# Minibinder design against the UPF0102 protein HMPREF9144_0861

The binder covers a surface of the UPF0102 protein HMPREF9144_0861 made of helices, strands and loops, where nonpolar side chains lie among charged ones. It uses mainly its own helices 2 and 3. All structures and outcomes here are computed, and none has been tested by experiment.

Target sequence: MGKKPYLCGTIRTDKLFTFIFQQPIISNSMALHNETGKWGEQIACEYLMREGYRIVERDWKYGQRDIDIVAIENDVYIFVEVKTRRNERFANADTAVTPQKIRSISIAANAYIKGHCLDREIRFDIITIVGMPDKYEIRHVKDAFLPFI

Starting binder: ESEEDRAIAAGIREGYEEVEEEGYEPLDEEEYEAYAMLVRLSLRRRLREYARELRRARGEDDDDDDIEALGLSPEDLRELYRLKFKQVLRALFQ

Each round changes the parent sequence, meaning the best design so far. Changes are always in the binder, and target residues are marked as such.

## The ends of the binding helices

Round 1 tests E31H/L92F. E31, in helix 2, forms a salt bridge with target R103, and L92, in helix 3, rests against target I102. The change seems to hurt predicted binding badly. No reliable complex emerges, so neither the lost charge nor the bulkier ring can be singled out.

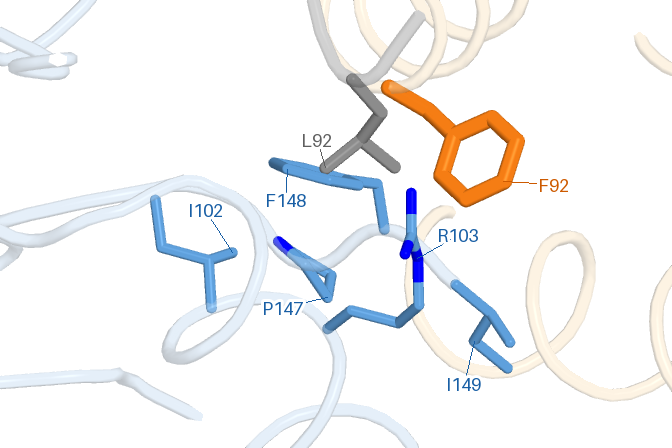
L92F near target I102, R103 and F148, with the old side chain in gray, the new one in orange and target residues in blue. The close-ups each come from a single predicted structure, whose polar contacts are dashed; the discussion ignores those that don't recur across predictions.

Round 2 tests E30D/L89M. E30, in helix 2, hydrogen-bonds to target Y62 and contacts target I107, while L89, in helix 3, has no lasting contact. The variant's predicted affinity is far higher, and it becomes the parent sequence. D30 only grazes target K114, and M89 remains unengaged. The binder shifts, giving up salt bridges to target R103 and bringing L38 against target N110 and P147. The new placement may explain the gain better than either side chain does.

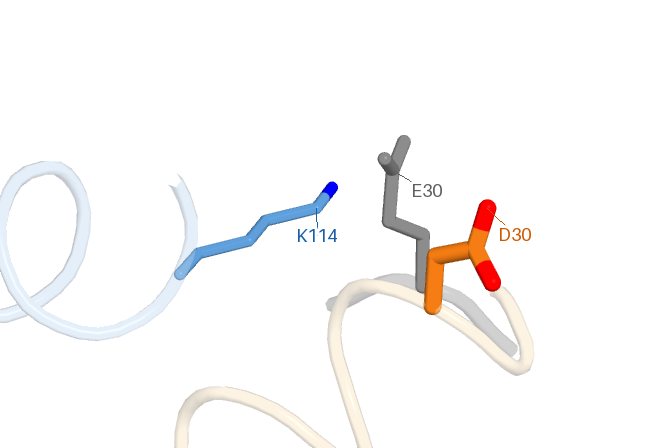
E30D near target K114, with the old binder laid onto the new pose.

## Helix 2 and the neighboring loop

Round 3 tests L41D/L72I. L41 lies against target I113 and the stretch from D119 to I122, with a backbone hydrogen bond to I122. The loop residue L72 brushes target L16. In summary, the prediction is a large setback. No dependable pose results, plausibly because aspartate brings negative charge to a site with nonpolar and acidic neighbors.

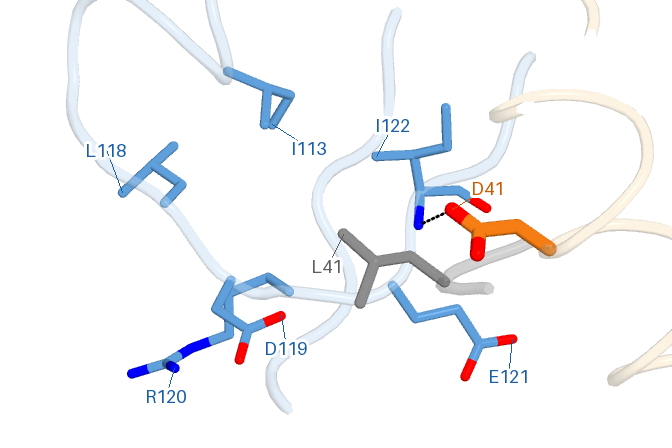
L41D among target I113, D119, E121 and I122.

Round 4 tests Y35E/L38V. Both old residues contact target N110 and F148, and L38 also reaches target I113 and P147. Should these changes be made, recognition is expected to deteriorate sharply. The binder's placement becomes uncertain, perhaps because both changes remove nonpolar bulk from the same helix face.

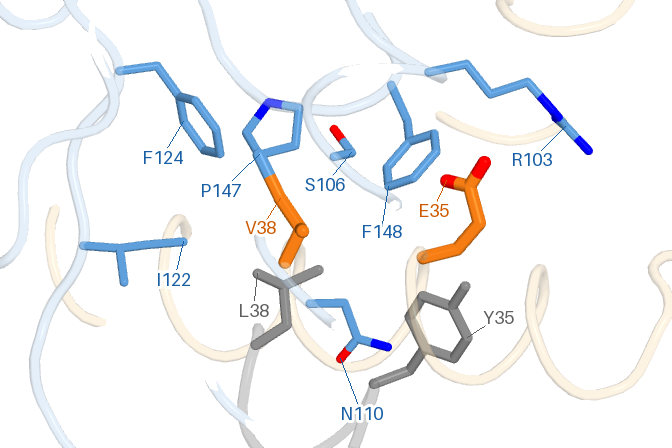
Y35E/L38V near target N110, P147 and F148.

Round 5 tests S42W/K84N. S42 sits against target I122 and P147. K84, in helix 3, contacts target F21 and L146 and hydrogen-bonds to the target backbone at P147. The pair seems to hurt greatly in the prediction. The binder moves, and W42 meets target D143, L146 and F148, while N84 retains only target F21. Crowding by tryptophan or the loss of lysine's reach could be responsible.

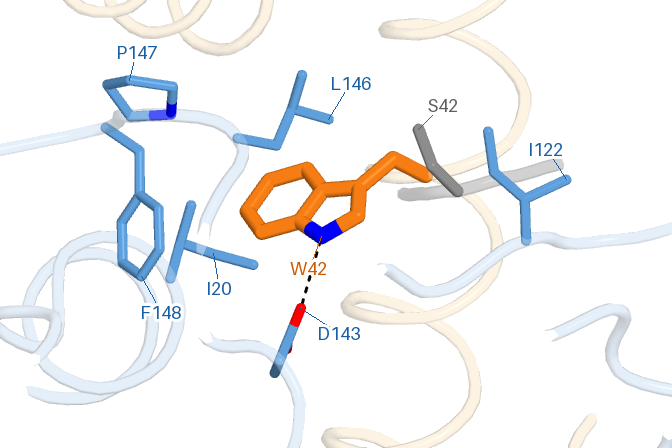
S42W near target D143, L146 and F148.

Round 6 tests R58L/L70A. R58 has no stable contact, and L70, in the loop, leans on target I11. Modelled affinity is far lower than the parent's. L58 stays unengaged, A70 forms a backbone hydrogen bond to target R12, and R45 loses its salt bridge to target E121. These contacts do not readily explain so large a drop.

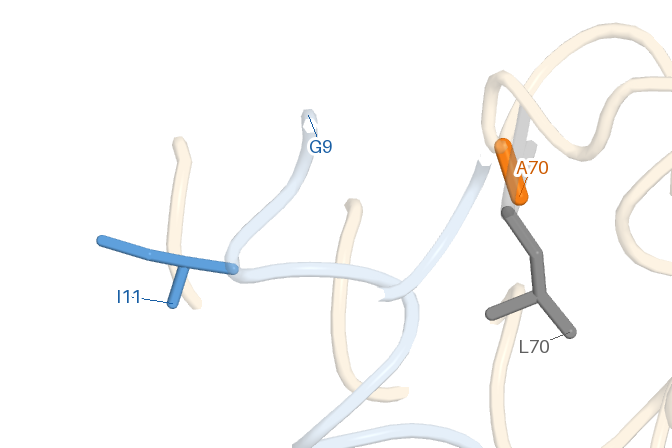
L70A near target G9 and I11.

Round 7 tests L41H/L43F. L41 holds its site beside target I113 and I122, and L43 touches target I20. The computed verdict is a major setback. In a shifted pose, F43 still meets target I20, but H41 keeps only target E121 and I122 and loses the backbone hydrogen bond. A polar ring may suit this site poorly, though F43 could also contribute.

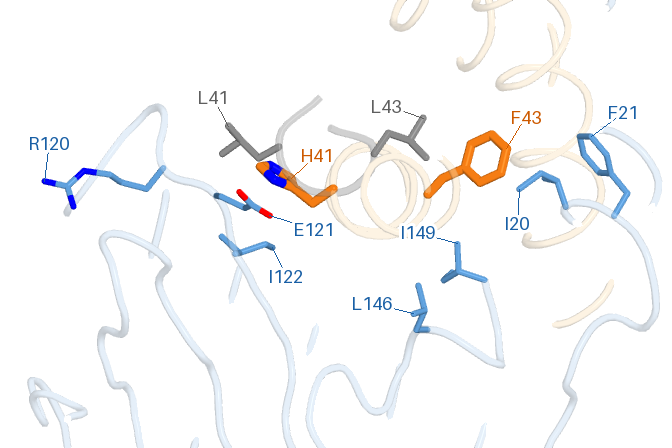
L41H/L43F near target I20, E121 and I122.

Round 8 tests M37W/L41I. M37 only skims target I113 and L118, beside the site held by L41. With these changes, recognition is predicted to improve, and the variant becomes the parent sequence. The pose shifts, placing W37 against target A109, N110, I113, I122 and F124, and I41 against target I122 and L146. D30 now hydrogen-bonds to target Y62, and E33 pairs with target K114. The broad indole ring probably fills a largely nonpolar site, although its effect is not separated from that of I41.

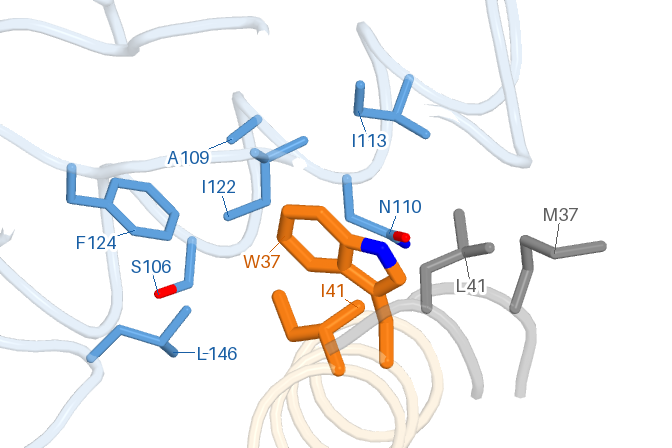
M37W/L41I among target N110, I113, I122, F124 and L146.

Round 9 tests I41K/E53L. I41 contacts target I122 and L146, and E53 lies against target F19. The change seems to hurt modelled binding severely. L53 keeps its contact, as does K41, which adds a salt bridge to target D119 and a hydrogen bond to the target backbone at R120. These bonds may not repay the cost of stripping water from a charged group, but L53 may share the blame.

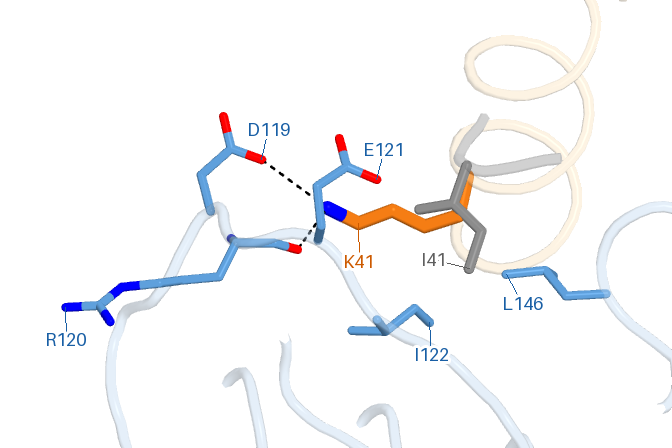
I41K near target D119, R120, I122 and L146.

## Helix 3 and the flanks of helix 2

Round 10 tests E33I/V88K. E33 forms a salt bridge with target K114, and V88, in helix 3, lightly touches target I149. Predicted affinity is much lower than the parent's. No trustworthy complex forms. Removing an ion pair and placing lysine beside a nonpolar residue are both plausible causes.

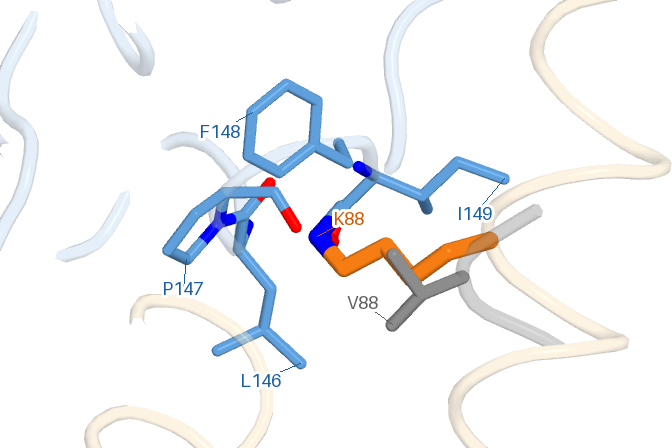
V88K near target P147, F148 and I149.

Round 11 tests Y35V/Q94N. Y35 rests on target R103, and the terminal Q94 grazes target P99. Overall, the prediction is a setback. Neither new residue holds a contact, and the binder shifts. Valine probably lacks the reach and flat face that let tyrosine lie against arginine.

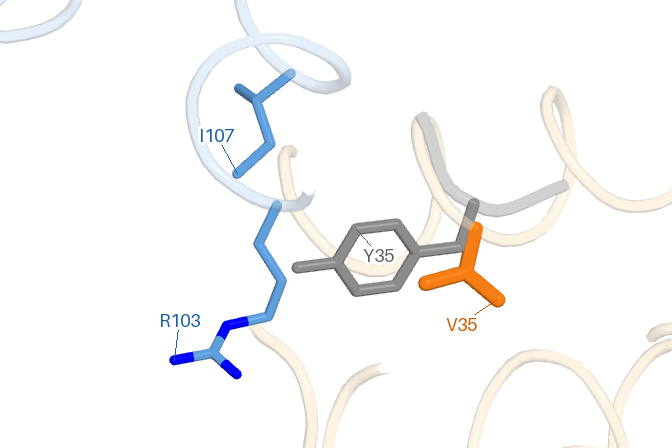
Y35V near target R103 and I107.

Round 12 tests L80A/L92F. L80, in helix 3, contacts target F17 and F21. L92 contacts target I102 and R103, with a backbone hydrogen bond to the latter. Should both be replaced, recognition is expected to deteriorate greatly. A80 keeps only target F17, and F92 trades target R103 for P99 and I149. Thinner packing at position 80 and altered shape at 92 may each matter.

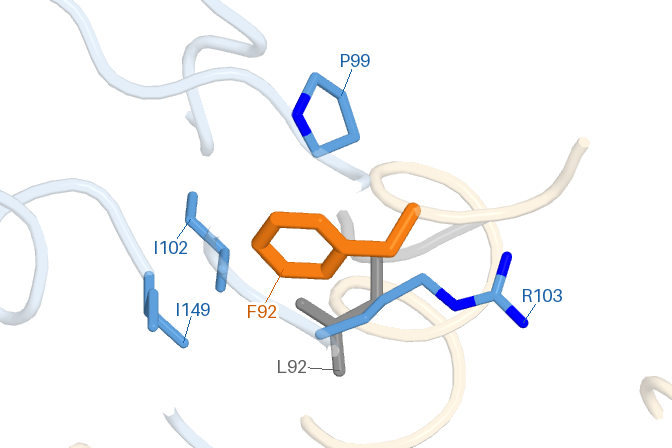
L92F among target P99, I102, R103 and I149.

Round 13 tests R46N/Y50W. R46 contacts target F19 and hydrogen-bonds to its backbone and to target Q23, while Y50 covers target K15, L16 and F19. The change seems to do little to predicted binding, and the parent is kept. W50 covers the same residues, and N46 exchanges the old contacts for target I20. Either aromatic ring apparently serves, and the arginine's bonds look dispensable.

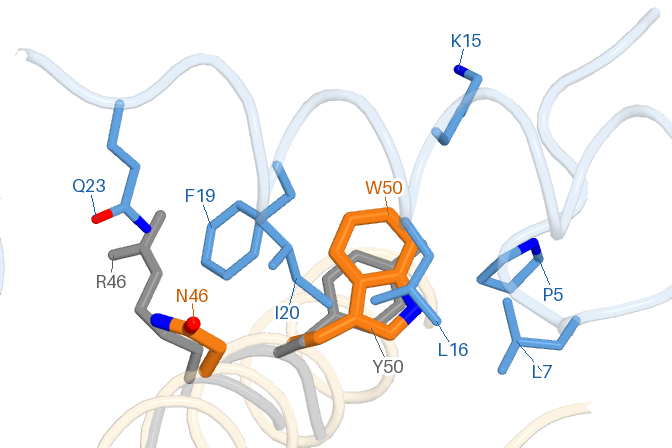
R46N/Y50W near target K15, L16, F19, I20 and Q23.

Round 14 tests E53A/L92I. E53 lies on target F19, and L92 on target I102 and R103. The variant's computed affinity is far lower. A53 loses contact and R48 loses its salt bridge to target E121, while I92 retains leucine's partners. The drop may reflect those losses or isoleucine's different branching.

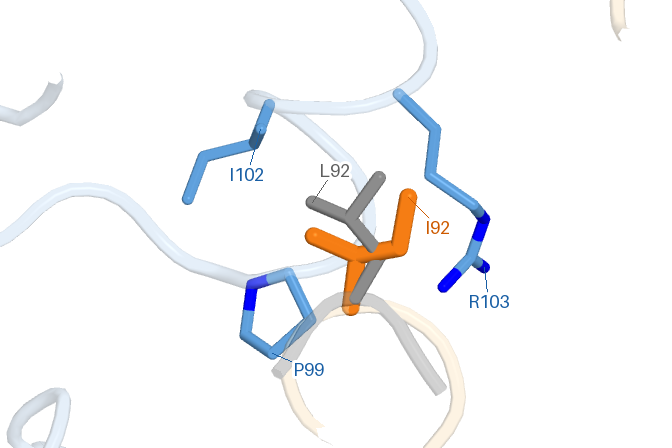
L92I near target P99, I102 and R103.

## The rim of the interface

Round 15 tests E33D/L43V. E33 pairs with target K114, and L43 touches target I20. In summary, the change is predicted to be about neutral, and is not adopted. D33 preserves the salt bridge, while V43 loses contact. This suggests that either acid works at position 33 and that L43 contributes little.

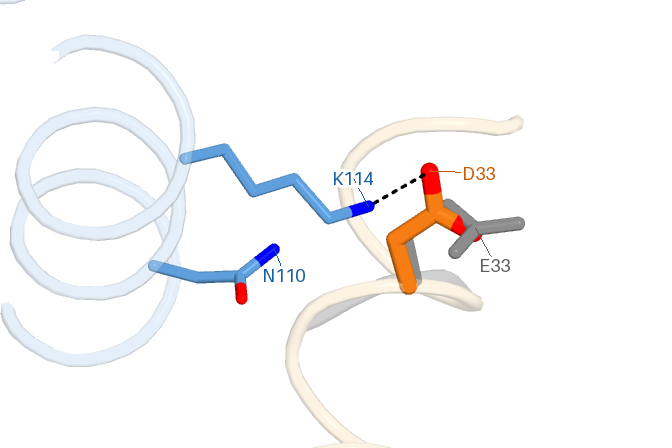
E33D near target N110 and K114.

Round 16 tests R46Q/D76E. R46 hydrogen-bonds to target F19 and Q23, while D76, in helix 3, has no persistent partner. With these changes, recognition is expected to continue largely unaltered, so the parent stays. Q46 bonds to target Q23 and the target backbone at I20, and E76 bonds to target Y6 and T13. Such bonds may add little because they merely replace bonds to water.

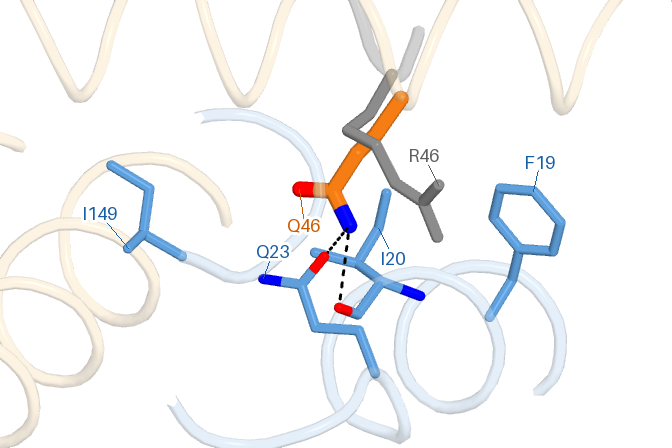
R46Q near target F19, I20 and Q23.

Round 17 tests L72I/L92I. L72 contacts target L16, and L92 contacts target I102 and R103. The pair seems to hurt predicted binding heavily. I72 keeps its partner, but I92 retains only packing on target R103. Every variant that replaces L92 fares much worse, which suggests a preference for leucine's shape, although each also carries another change.

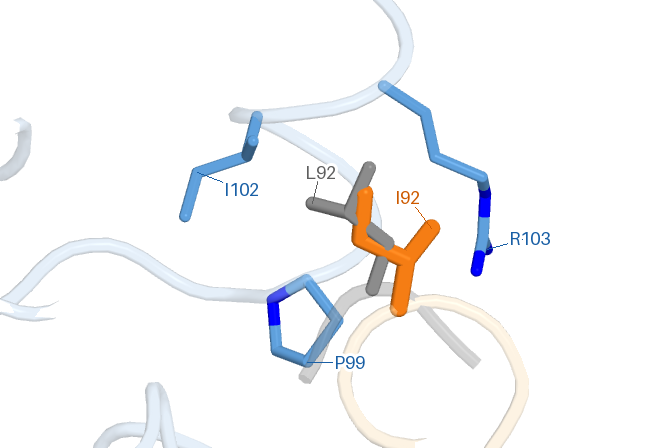
L92I beside target P99, I102 and R103.

## What the predictions favor

The best design carries E30D/M37W/L41I/L89M, from rounds 2 and 8. Its interface is modelled with confidence, and its predicted binding is far better than that of the starting binder.

Final binder: ESEEDRAIAAGIREGYEEVEEEGYEPLDEDEYEAYAWLVRISLRRRLREYARELRRARGEDDDDDDIEALGLSPEDLRELYRLKFKQVMRALFQ

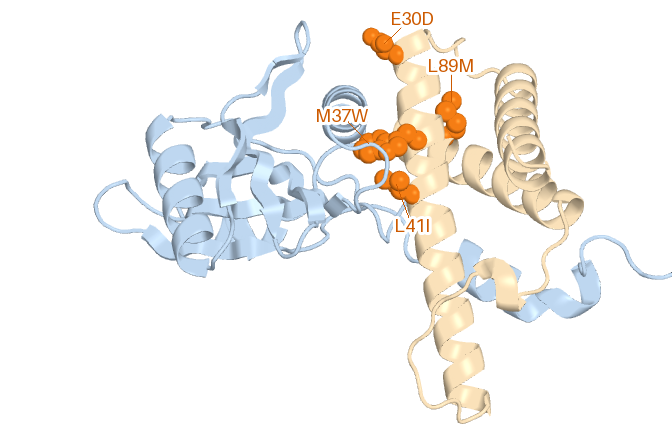
The final complex, with the target in pale blue, the binder in pale orange and side chains that differ from the start as orange spheres.

Because changes come in pairs, preferences at single positions are inferences. The predictions favor a nonpolar face on helix 2, with W37 against target I113, I122 and F124, leucine at 38, and an aliphatic residue at 41. They also favor tyrosine at 35 against target R103 and an aromatic ring at 50 over target L16 and F19. On helix 3, they favor leucine at 80 for target F17 and F21, and at 92 for target I102 and R103. At the rim, they favor aspartate at 30 near target Y62 and an acid at 33 for target K114, while position 46 accepts several polar side chains.

The modelled results argue against polar or charged residues at 41, smaller side chains at 35, 38 or 80, and replacement of L92. More tentatively, they disfavor bulk at 42, lysine at 88 and replacement of E53, L70 or K84.